Side-chain edits in a nanobody designed against a cyanobacterial protein

The target was a von Hippel-Lindau disease tumour suppressor beta domain-containing protein from Cyanophyceae.

Target sequence: MSLKNCFWTSAVILGTFATLMPVPVLAQKKHPAEEIGIRSVNGNLSTSITFVNNRQQIVKVQWLDYRGKRKFYKTLSPSEQYDQQTYLTHPWLITDTSNNSLYLFFPDAQPRTIEIQ

Starting nanobody, numbered sequentially along the chain: QVQLVESGGGLVQAGGSLRLSCAASRSISNVYAMGWYRQAPGKQRELVADIVYGDYTRYADSVKGRFTIARDNAKNTAYLQMNSLKPEDTAVYYCNALILGRRAELLWGQGTQVTVSS

This is the structural model for those sequences.
Amino acid sequence: MSLKNCFWTSAVILGTFATLMPVPVLAQKKHPAEEIGIRSVNGNLSTSITFVNNRQQIVKVQWLDYRGKRKFYKTLSPSEQYDQQTYLTHPWLITDTSNNSLYLFFPDAQPRTIEIQ
Amino acid sequence: QVQLVESGGGLVQAGGSLRLSCAASRSISNVYAMGWYRQAPGKQRELVADIVYGDYTRYADSVKGRFTIARDNAKNTAYLQMNSLKPEDTAVYYCNALILGRRAELLWGQGTQVTVSS
Repeated sequence: MSLKNCFWTSAVILGTFATLMPVPVLAQKKHPAEEIGIRSVNGNLSTSITFVNNRQQIVKVQWLDYRGKRKFYKTLSPSEQYDQQTYLTHPWLITDTSNNSLYLFFPDAQPRTIEIQ
Repeated sequence: QVQLVESGGGLVQAGGSLRLSCAASRSISNVYAMGWYRQAPGKQRELVADIVYGDYTRYADSVKGRFTIARDNAKNTAYLQMNSLKPEDTAVYYCNALILGRRAELLWGQGTQVTVSS
């Protein structure tokens, strides 16, 4: 009669109950002007902006509409140019790909080149 | 260097009126917008009124019909006429201005206290 010692290795799997707590969604960084409700207003002066992305990162060109809300227009790769028809009283917001604000620009009465740096 | 200076705050009984003024400490050009905000203790700062491109105005619902914003573009001075004041209008009132340049820049004043007693 051979006696076999069976060692049950009780791996107590400390199941870390990952509590399904909601991860807080980080708020996108608004430009200070957005927080105060800066918006496009009607104007008669048609003009243009040429955006030039001089950053090493991708940026997004967004219009602030008549309600002060962002409207996406274009993603710019490094060194890319983009011509945008607009009006003198229309603000344009530049964001990163996570929609954090970088800069706010207004057009000039004459066509304007904006180098995003 | 440029500062916005509010004036005209104070203590007033409910139903009364106050006129706030906001002026720059030095002459500034290319002011696109001016506005008034308020913050009561324990609350977030909220829009009261703004004026964009001279004549385009906006008001908080709570002040429509009682408050009037105006702007003297020659002096870059904003005014807030506050009529029919209520205790819930009690707050620190801040003015701001959006200045155009190579990029838009927002300036804030230091605030003026408005207290409306019942």

All structures and effects of edits described here were inferred from computed models, and none was measured.

The first candidate changed the binder's Val52 in CDR2 and Gly101 in CDR3, both to Glu. Val52 had grazed the target's Arg39 and Val41, and Gly101 had grazed its Arg112. Computationally, this binder bound far less favorably than the starting design, and it could not be placed reliably. Nearby arginines were apparently not enough to accommodate the added acids, though either edit could have been responsible.

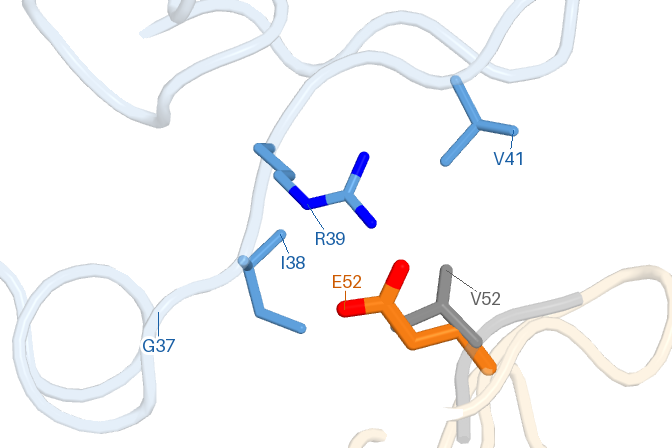
Val52 to Glu near the target's Gly37, Ile38, Arg39 and Val41, with the old side chain gray, the new one orange and target residues blue. These views use one predicted model apiece and draw its polar contacts as dashes; the text goes by what most predictions agree on, which may be fewer bonds.

Next came Tyr32 to Val in CDR1 with Arg58 to Asn in CDR2. Tyr32 had hydrogen-bonded to the backbone of the target's Thr89 and rested on its Phe106. Arg58 had bonded to the target's Ile36 backbone while lying against the like-charged Arg39. The prediction put this candidate far behind the starting design. No dependable complex emerged, perhaps because the shorter side chains could not reach those backbone partners.

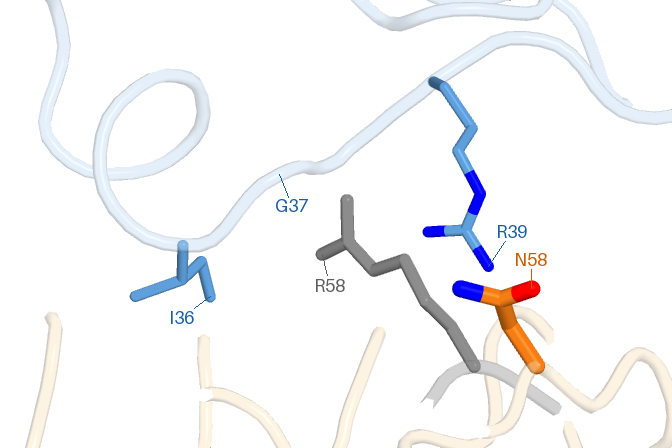
Arg58 to Asn beside the target's Ile36, Gly37 and Arg39.

Another candidate combined Tyr53 to Met in CDR2 with Ala104 to Asp in CDR3. Tyr53 had leaned on the target's Thr89, while Ala104 touched the target's Leu104 and Phe106 and shared a backbone hydrogen bond with the former. The modeled complex suggested much tighter binding, and this became the current lead.

The pose shifted. Met53 lay against the target's Leu88 and Phe106, and Asp104 hydrogen-bonded to its His31 and Leu104 backbone. The binder's Tyr56 gained the target's Thr89 but lost a bond to the Asn42 backbone, Leu98 traded Phe106 for Pro32, Leu100 reached Leu104, and Arg58 no longer pressed against Arg39. A flexible nonpolar chain on a hydrophobic patch and a carboxylate beside a histidine are both plausible gains, but their shares could not be separated.

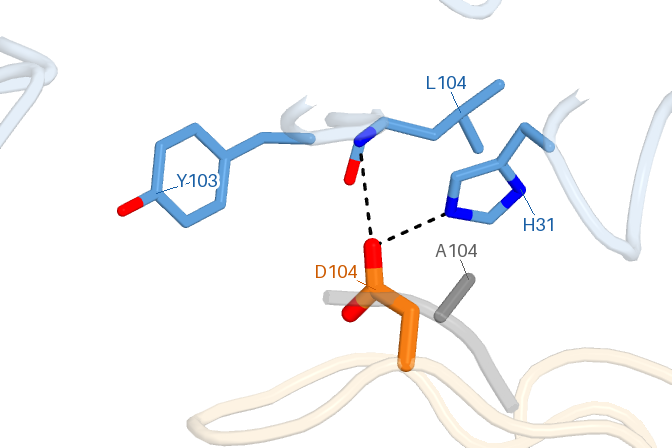
Ala104 to Asp with the target's His31, Tyr103 and Leu104, the old binder laid onto the new pose.

Tyr56 to Asp in CDR2 was then paired with Asn96 to Tyr in CDR3. Tyr56 had covered the target's Val41 and Thr89, and Asn96 had only brushed its Ile36. When these edits were introduced into the current lead, predicted binding weakened. Tyr96 made fuller contact with Ile36, but Asp56 kept only Val41. A small, charged group was probably a poor substitute for the broad face of a ring.

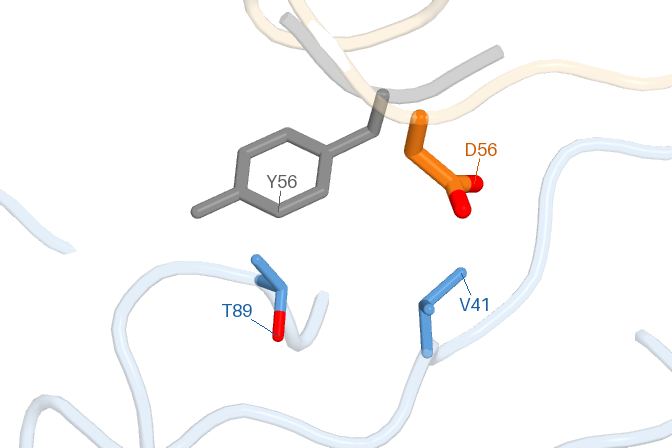
Tyr56 to Asp near the target's Val41 and Thr89.

The following candidate carried Arg58 to Ser and, in CDR3, Leu98 to Tyr. Arg58 now bonded to the target's backbone at Ile36 and Gly37, and Leu98 sat on its Pro32 and Ala33. In the computation, this binder compared very unfavorably with the current lead and had no trustworthy placement. Serine presumably fell short of the backbone, and tyrosine may have crowded the leucine's site.

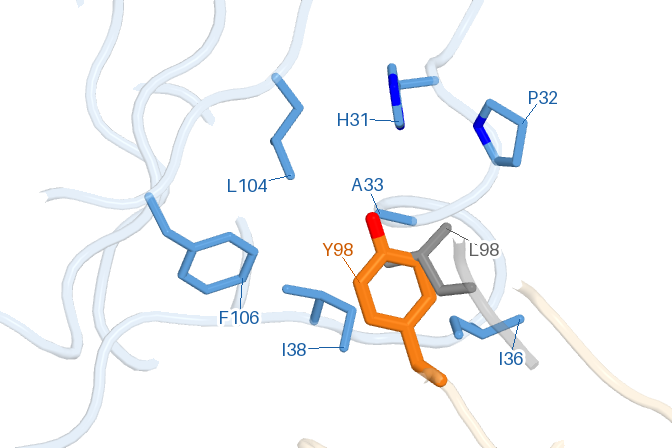
Leu98 to Tyr among the target's His31, Pro32, Ala33, Ile36, Ile38, Leu104 and Phe106.

Tyr32 to Met was tried alone. In the current lead, the tyrosine rested on the target's Phe106 without its earlier bond to Thr89. The candidate was predicted to come out ahead, and it became the current lead. Met32 touched the same Phe106, so the contacts did not explain the gain. Possibly a pliable chain fitted the aromatic surface more easily.

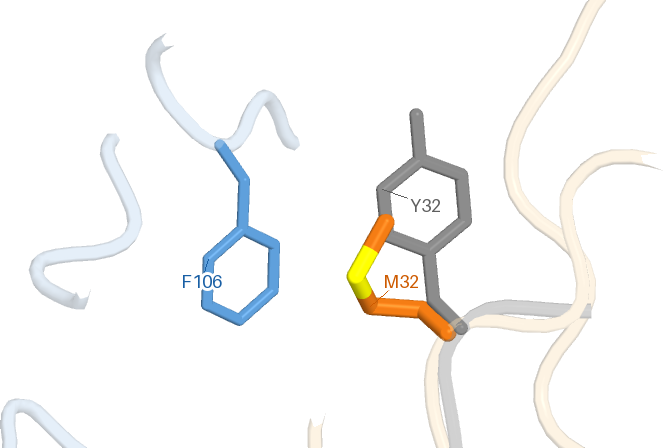
Tyr32 to Met beside the target's Phe106.

Arg58 to Tyr was combined with Leu100 to Asp in CDR3. The arginine had held the target's Ile36 and Gly37 backbone, and the leucine had lain across its Leu104 and Phe106. The model suggested much looser binding than for the current lead and left the arrangement uncertain. Tyrosine lacks arginine's fan of hydrogen-bond donors, and aspartate would bring charge to an oily surface, so either could have been costly.

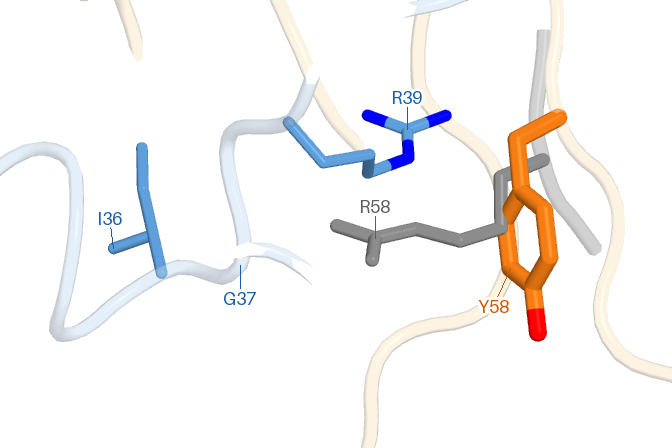
Arg58 to Tyr near the target's Ile36, Gly37 and Arg39.

Ala33 to Pro in CDR1 came with Arg58 to Lys. The binder's Ala33 had just reached the target's Ile38, and Arg58 had its backbone bonds to Ile36 and Gly37. Introduced into the current lead, the pair greatly weakened predicted binding. Pro33 met the target's Ile38 and Phe106, but the binder's Met32 lost Phe106 and its Leu98 lost Pro32. Lys58 lay against Arg39 without the backbone bonds. Positive charge alone seemed not to replace arginine, although proline may also have disturbed CDR1.

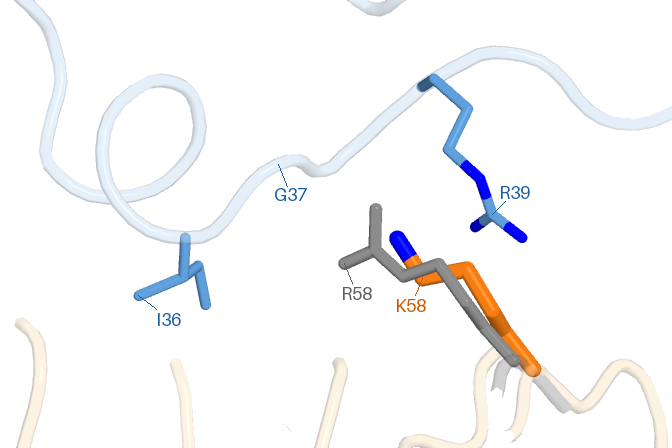
Arg58 to Lys with the target's Ile36, Gly37 and Arg39.

Tyr56 and Asn96 were next both changed to Leu. The former had contacted the target's Val41 and Thr89, and the latter had skimmed Ile36. Computationally, the candidate bound far less favorably than the current lead. Leu96 settled against Ile36, while Leu56 touched only Val41. As with aspartate, Thr89 was lost, suggesting that the ring's reach mattered, unless enlarging residue 96 was the problem both times.

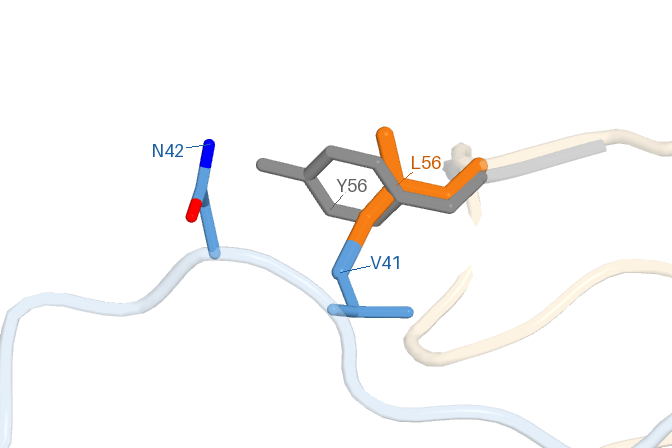
Tyr56 to Leu near the target's Val41 and Asn42, the old binder laid onto the new pose.

Within CDR3, Leu98 to Gly was joined by Leu106 to Met. Leu98 now nestled among the target's Pro32, Ala33, Ile36 and Ile38, and Leu106 rested on Ile36. This candidate was expected to fall far behind the current lead, and no reliable binding mode appeared. Glycine would strip away a central hydrophobic side chain and loosen the loop, though methionine may have contributed too.

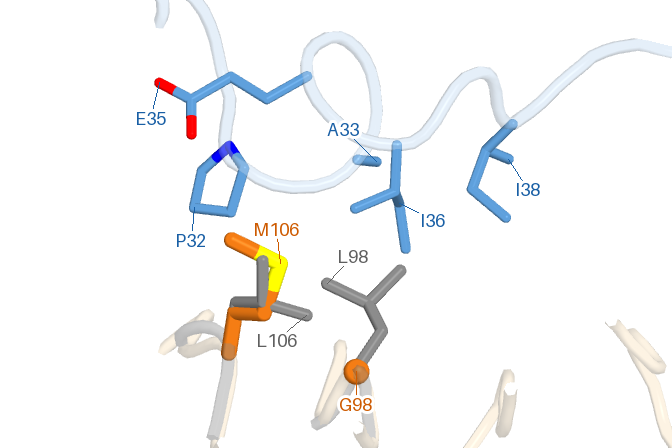
Leu98 to Gly and Leu106 to Met with the target's Pro32, Ala33, Glu35, Ile36 and Ile38, the variant laid onto the earlier pose.

Leu98 to Ile was tried with Asp104 to Glu. Leu98 had occupied the same nonpolar site, and Asp104 had bonded to the target's His31 and Leu104 backbone. Modeling suggested that the edits loosened binding greatly relative to the current lead, with no settled pose. Both preserved chemical character, which pointed to geometry: isoleucine branches nearer the backbone, and glutamate holds its charge farther out.

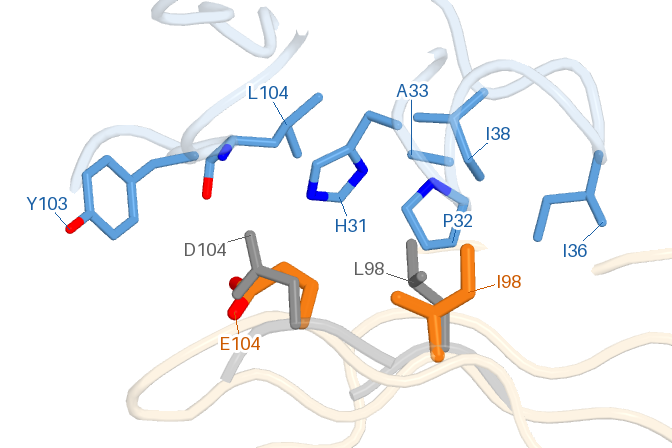
Asp104 to Glu and Leu98 to Ile with the target's His31, Pro32, Ala33, Ile36, Ile38 and Leu104, the variant laid onto the earlier pose.

Another candidate carried Asp50 to Gln in CDR2 and Arg102 to His in CDR3. Asp50 had made only glancing contact with the target's Ile36, and Arg102 had no consistent partner. With these edits, predicted binding improved, and the candidate became the current lead. Gln50 hydrogen-bonded to the Ile36 backbone, His102 brushed the target's Tyr103, and the binder's Tyr56 left Val41. Glutamine is longer than aspartate and can donate a hydrogen bond, a likely advantage here, though neither edit was tried alone.

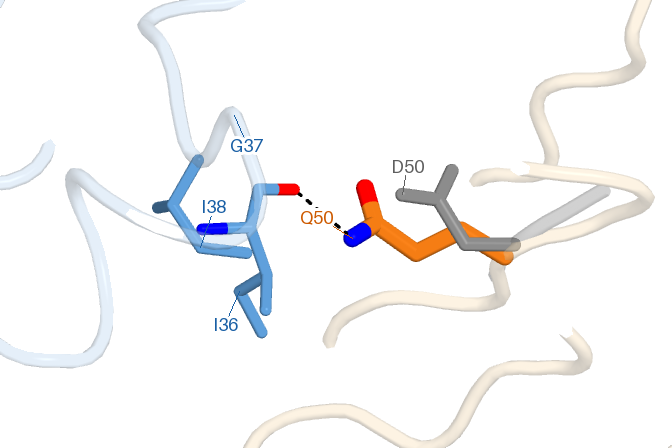
Asp50 to Gln beside the target's Ile36, Gly37 and Ile38.

The binder's Leu106, which lay against the target's Ile36, was then changed to Phe on its own. The computed binding compared very unfavorably with that of the current lead, and the complex could not be modeled with confidence. Since both residues are hydrophobic, the site probably depended on leucine's particular shape.

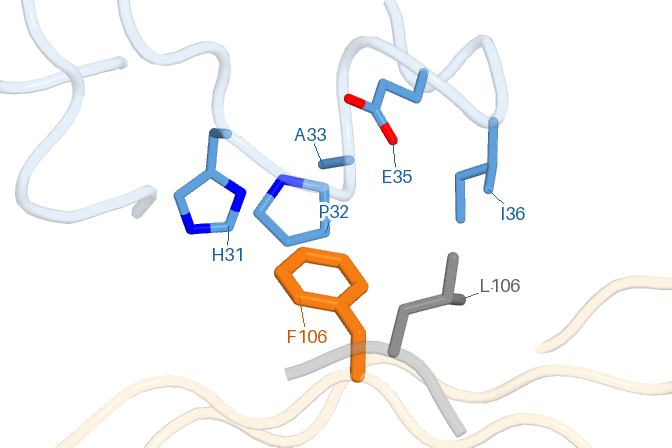
Leu106 to Phe near the target's His31, Pro32, Ala33, Glu35 and Ile36.

Leu98 to Met was paired with Leu100 to Gln. Leu98 had spanned the target's Pro32, Ala33, Ile36 and Ile38, and Leu100 its Leu104 and Phe106. The prediction placed this candidate far behind the current lead. Met98 kept Pro32 and Ala33 but exchanged the isoleucines for His31. Gln100 bonded to the target's Leu104 backbone and touched Phe105, while the binder's Met53 lost Leu88. The new hydrogen bond apparently did not repay the lost hydrophobic packing.

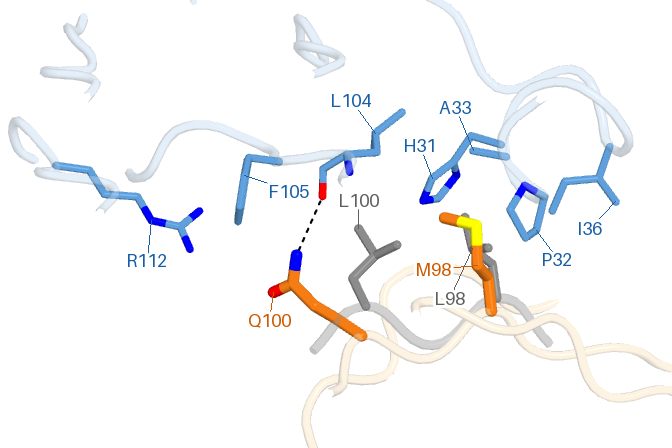
Leu98 to Met and Leu100 to Gln with the target's His31, Pro32, Ala33, Ile36, Leu104, Phe105 and Arg112.

Leu100 to Ile then accompanied Leu106 to Phe. These leucines had covered, respectively, the target's Leu104 and Phe106, and its Ile36. The model indicated much looser binding than for the current lead and offered no credible placement. The phenylalanine edit had done the same alone, so little could be learned about isoleucine.

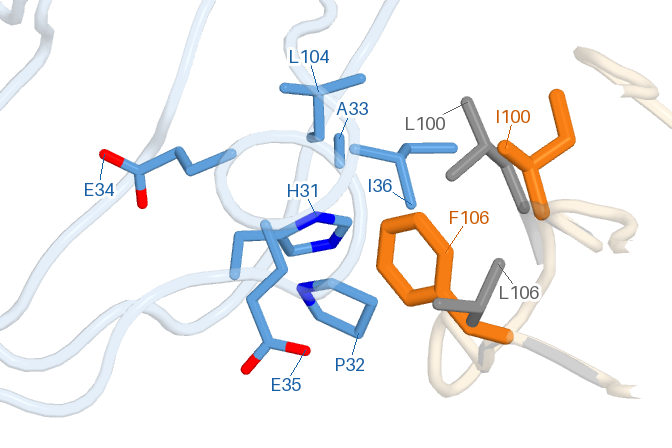
Leu106 to Phe and Leu100 to Ile with the target's His31 to Ile36 stretch and Leu104, the variant laid onto the earlier pose.

Asn96 to Val was combined with Leu106 to Arg. Both old residues faced the target's Ile36, the asparagine only lightly. Introducing the pair into the current lead sharply weakened predicted binding. Val96 contacted Ile36, and Arg106 lay along Pro32, Glu35 and Ile36, forming a salt bridge with Glu35. However, the binder's Arg58 lost its bond to the Ile36 backbone. The salt bridge seemingly could not offset a disturbed fit around Ile36.

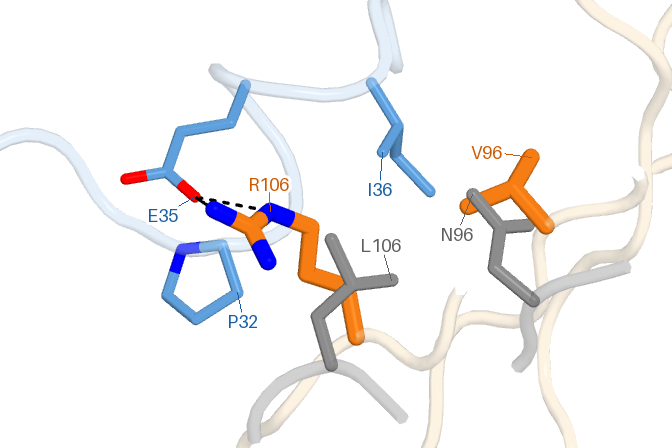
Leu106 to Arg and Asn96 to Val with the target's Pro32, Glu35 and Ile36.

Gln50 to Ile was tried together with Leu106 to Phe. Gln50 had bonded to the backbone of the target's Ile36, and Leu106 had rested on that residue. Computationally, the candidate bound far less favorably than the current lead, with its position unresolved. Isoleucine's side chain cannot hydrogen-bond, but the phenylalanine edit alone could account for the result.

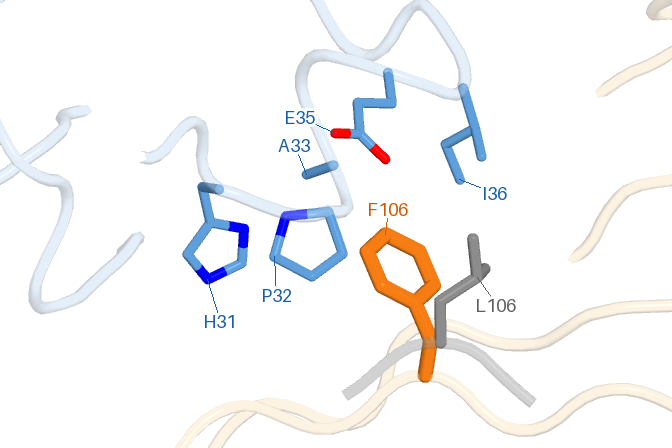
Leu106 to Phe with the target's His31, Pro32, Ala33, Glu35 and Ile36.

Leu106 to Met was tried singly, again replacing the side chain that met the target's Ile36. It was predicted to come out far behind the current lead. Met106 kept Ile36 and added Pro32, but the binder's Leu98 lost the target's Ile38. The longer, unbranched chain may have unsettled neighboring packing, consistent with a need for leucine's shape.

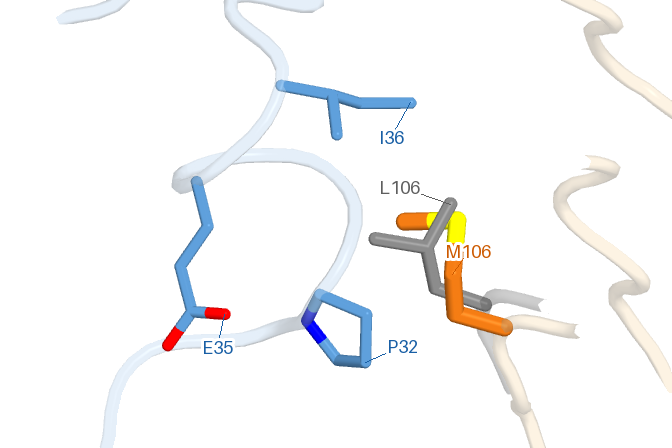
Leu106 to Met beside the target's Pro32, Glu35 and Ile36.

The best design overall carried Tyr32 to Met, Asp50 to Gln, Tyr53 to Met, Arg102 to His and Ala104 to Asp. It was predicted to bind far better than the starting design, with a confidently modeled interface.

Final sequence: QVQLVESGGGLVQAGGSLRLSCAASRSISNVMAMGWYRQAPGKQRELVAQIVMGDYTRYADSVKGRFTIARDNAKNTAYLQMNSLKPEDTAVYYCNALILGHRDELLWGQGTQVTVSS

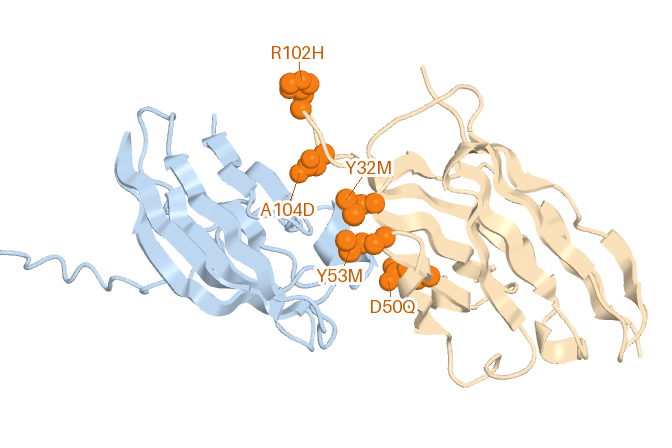
The final complex, with the target pale blue, the binder pale orange and side chains that differ from the start as orange spheres.

Against this target, the predictions favored nonpolar side chains of closely matched shape on neighboring patches. The binder's Leu98 covered the target's Pro32, Ala33, Ile36 and Ile38, with its Leu106 and framework Tyr37 also on Ile36. Its Met32, Val52, Met53 and Leu100 gathered around the target's Phe106, with Met53 extending to Leu88 and Leu100 to Leu104, while Tyr56 reached Thr89.

The favored polar residues had specific hydrogen-bond partners: Gln50 and Arg58 for the target's backbone at Ile36, Arg58 also for Gly37, and Asp104 for His31 and the Leu104 backbone. Arginine at 58 appeared worth keeping despite the target's nearby Arg39.

The predictions most clearly disfavored replacing the binder's Leu106, where phenylalanine and methionine were each costly alone. Every candidate that altered Tyr56, Arg58, Asn96, Leu98 or Leu100 also fell behind, though always with a second edit present. The models thus favored preserving the leucines and backbone hydrogen bonds over adding a contact or salt bridge at their expense.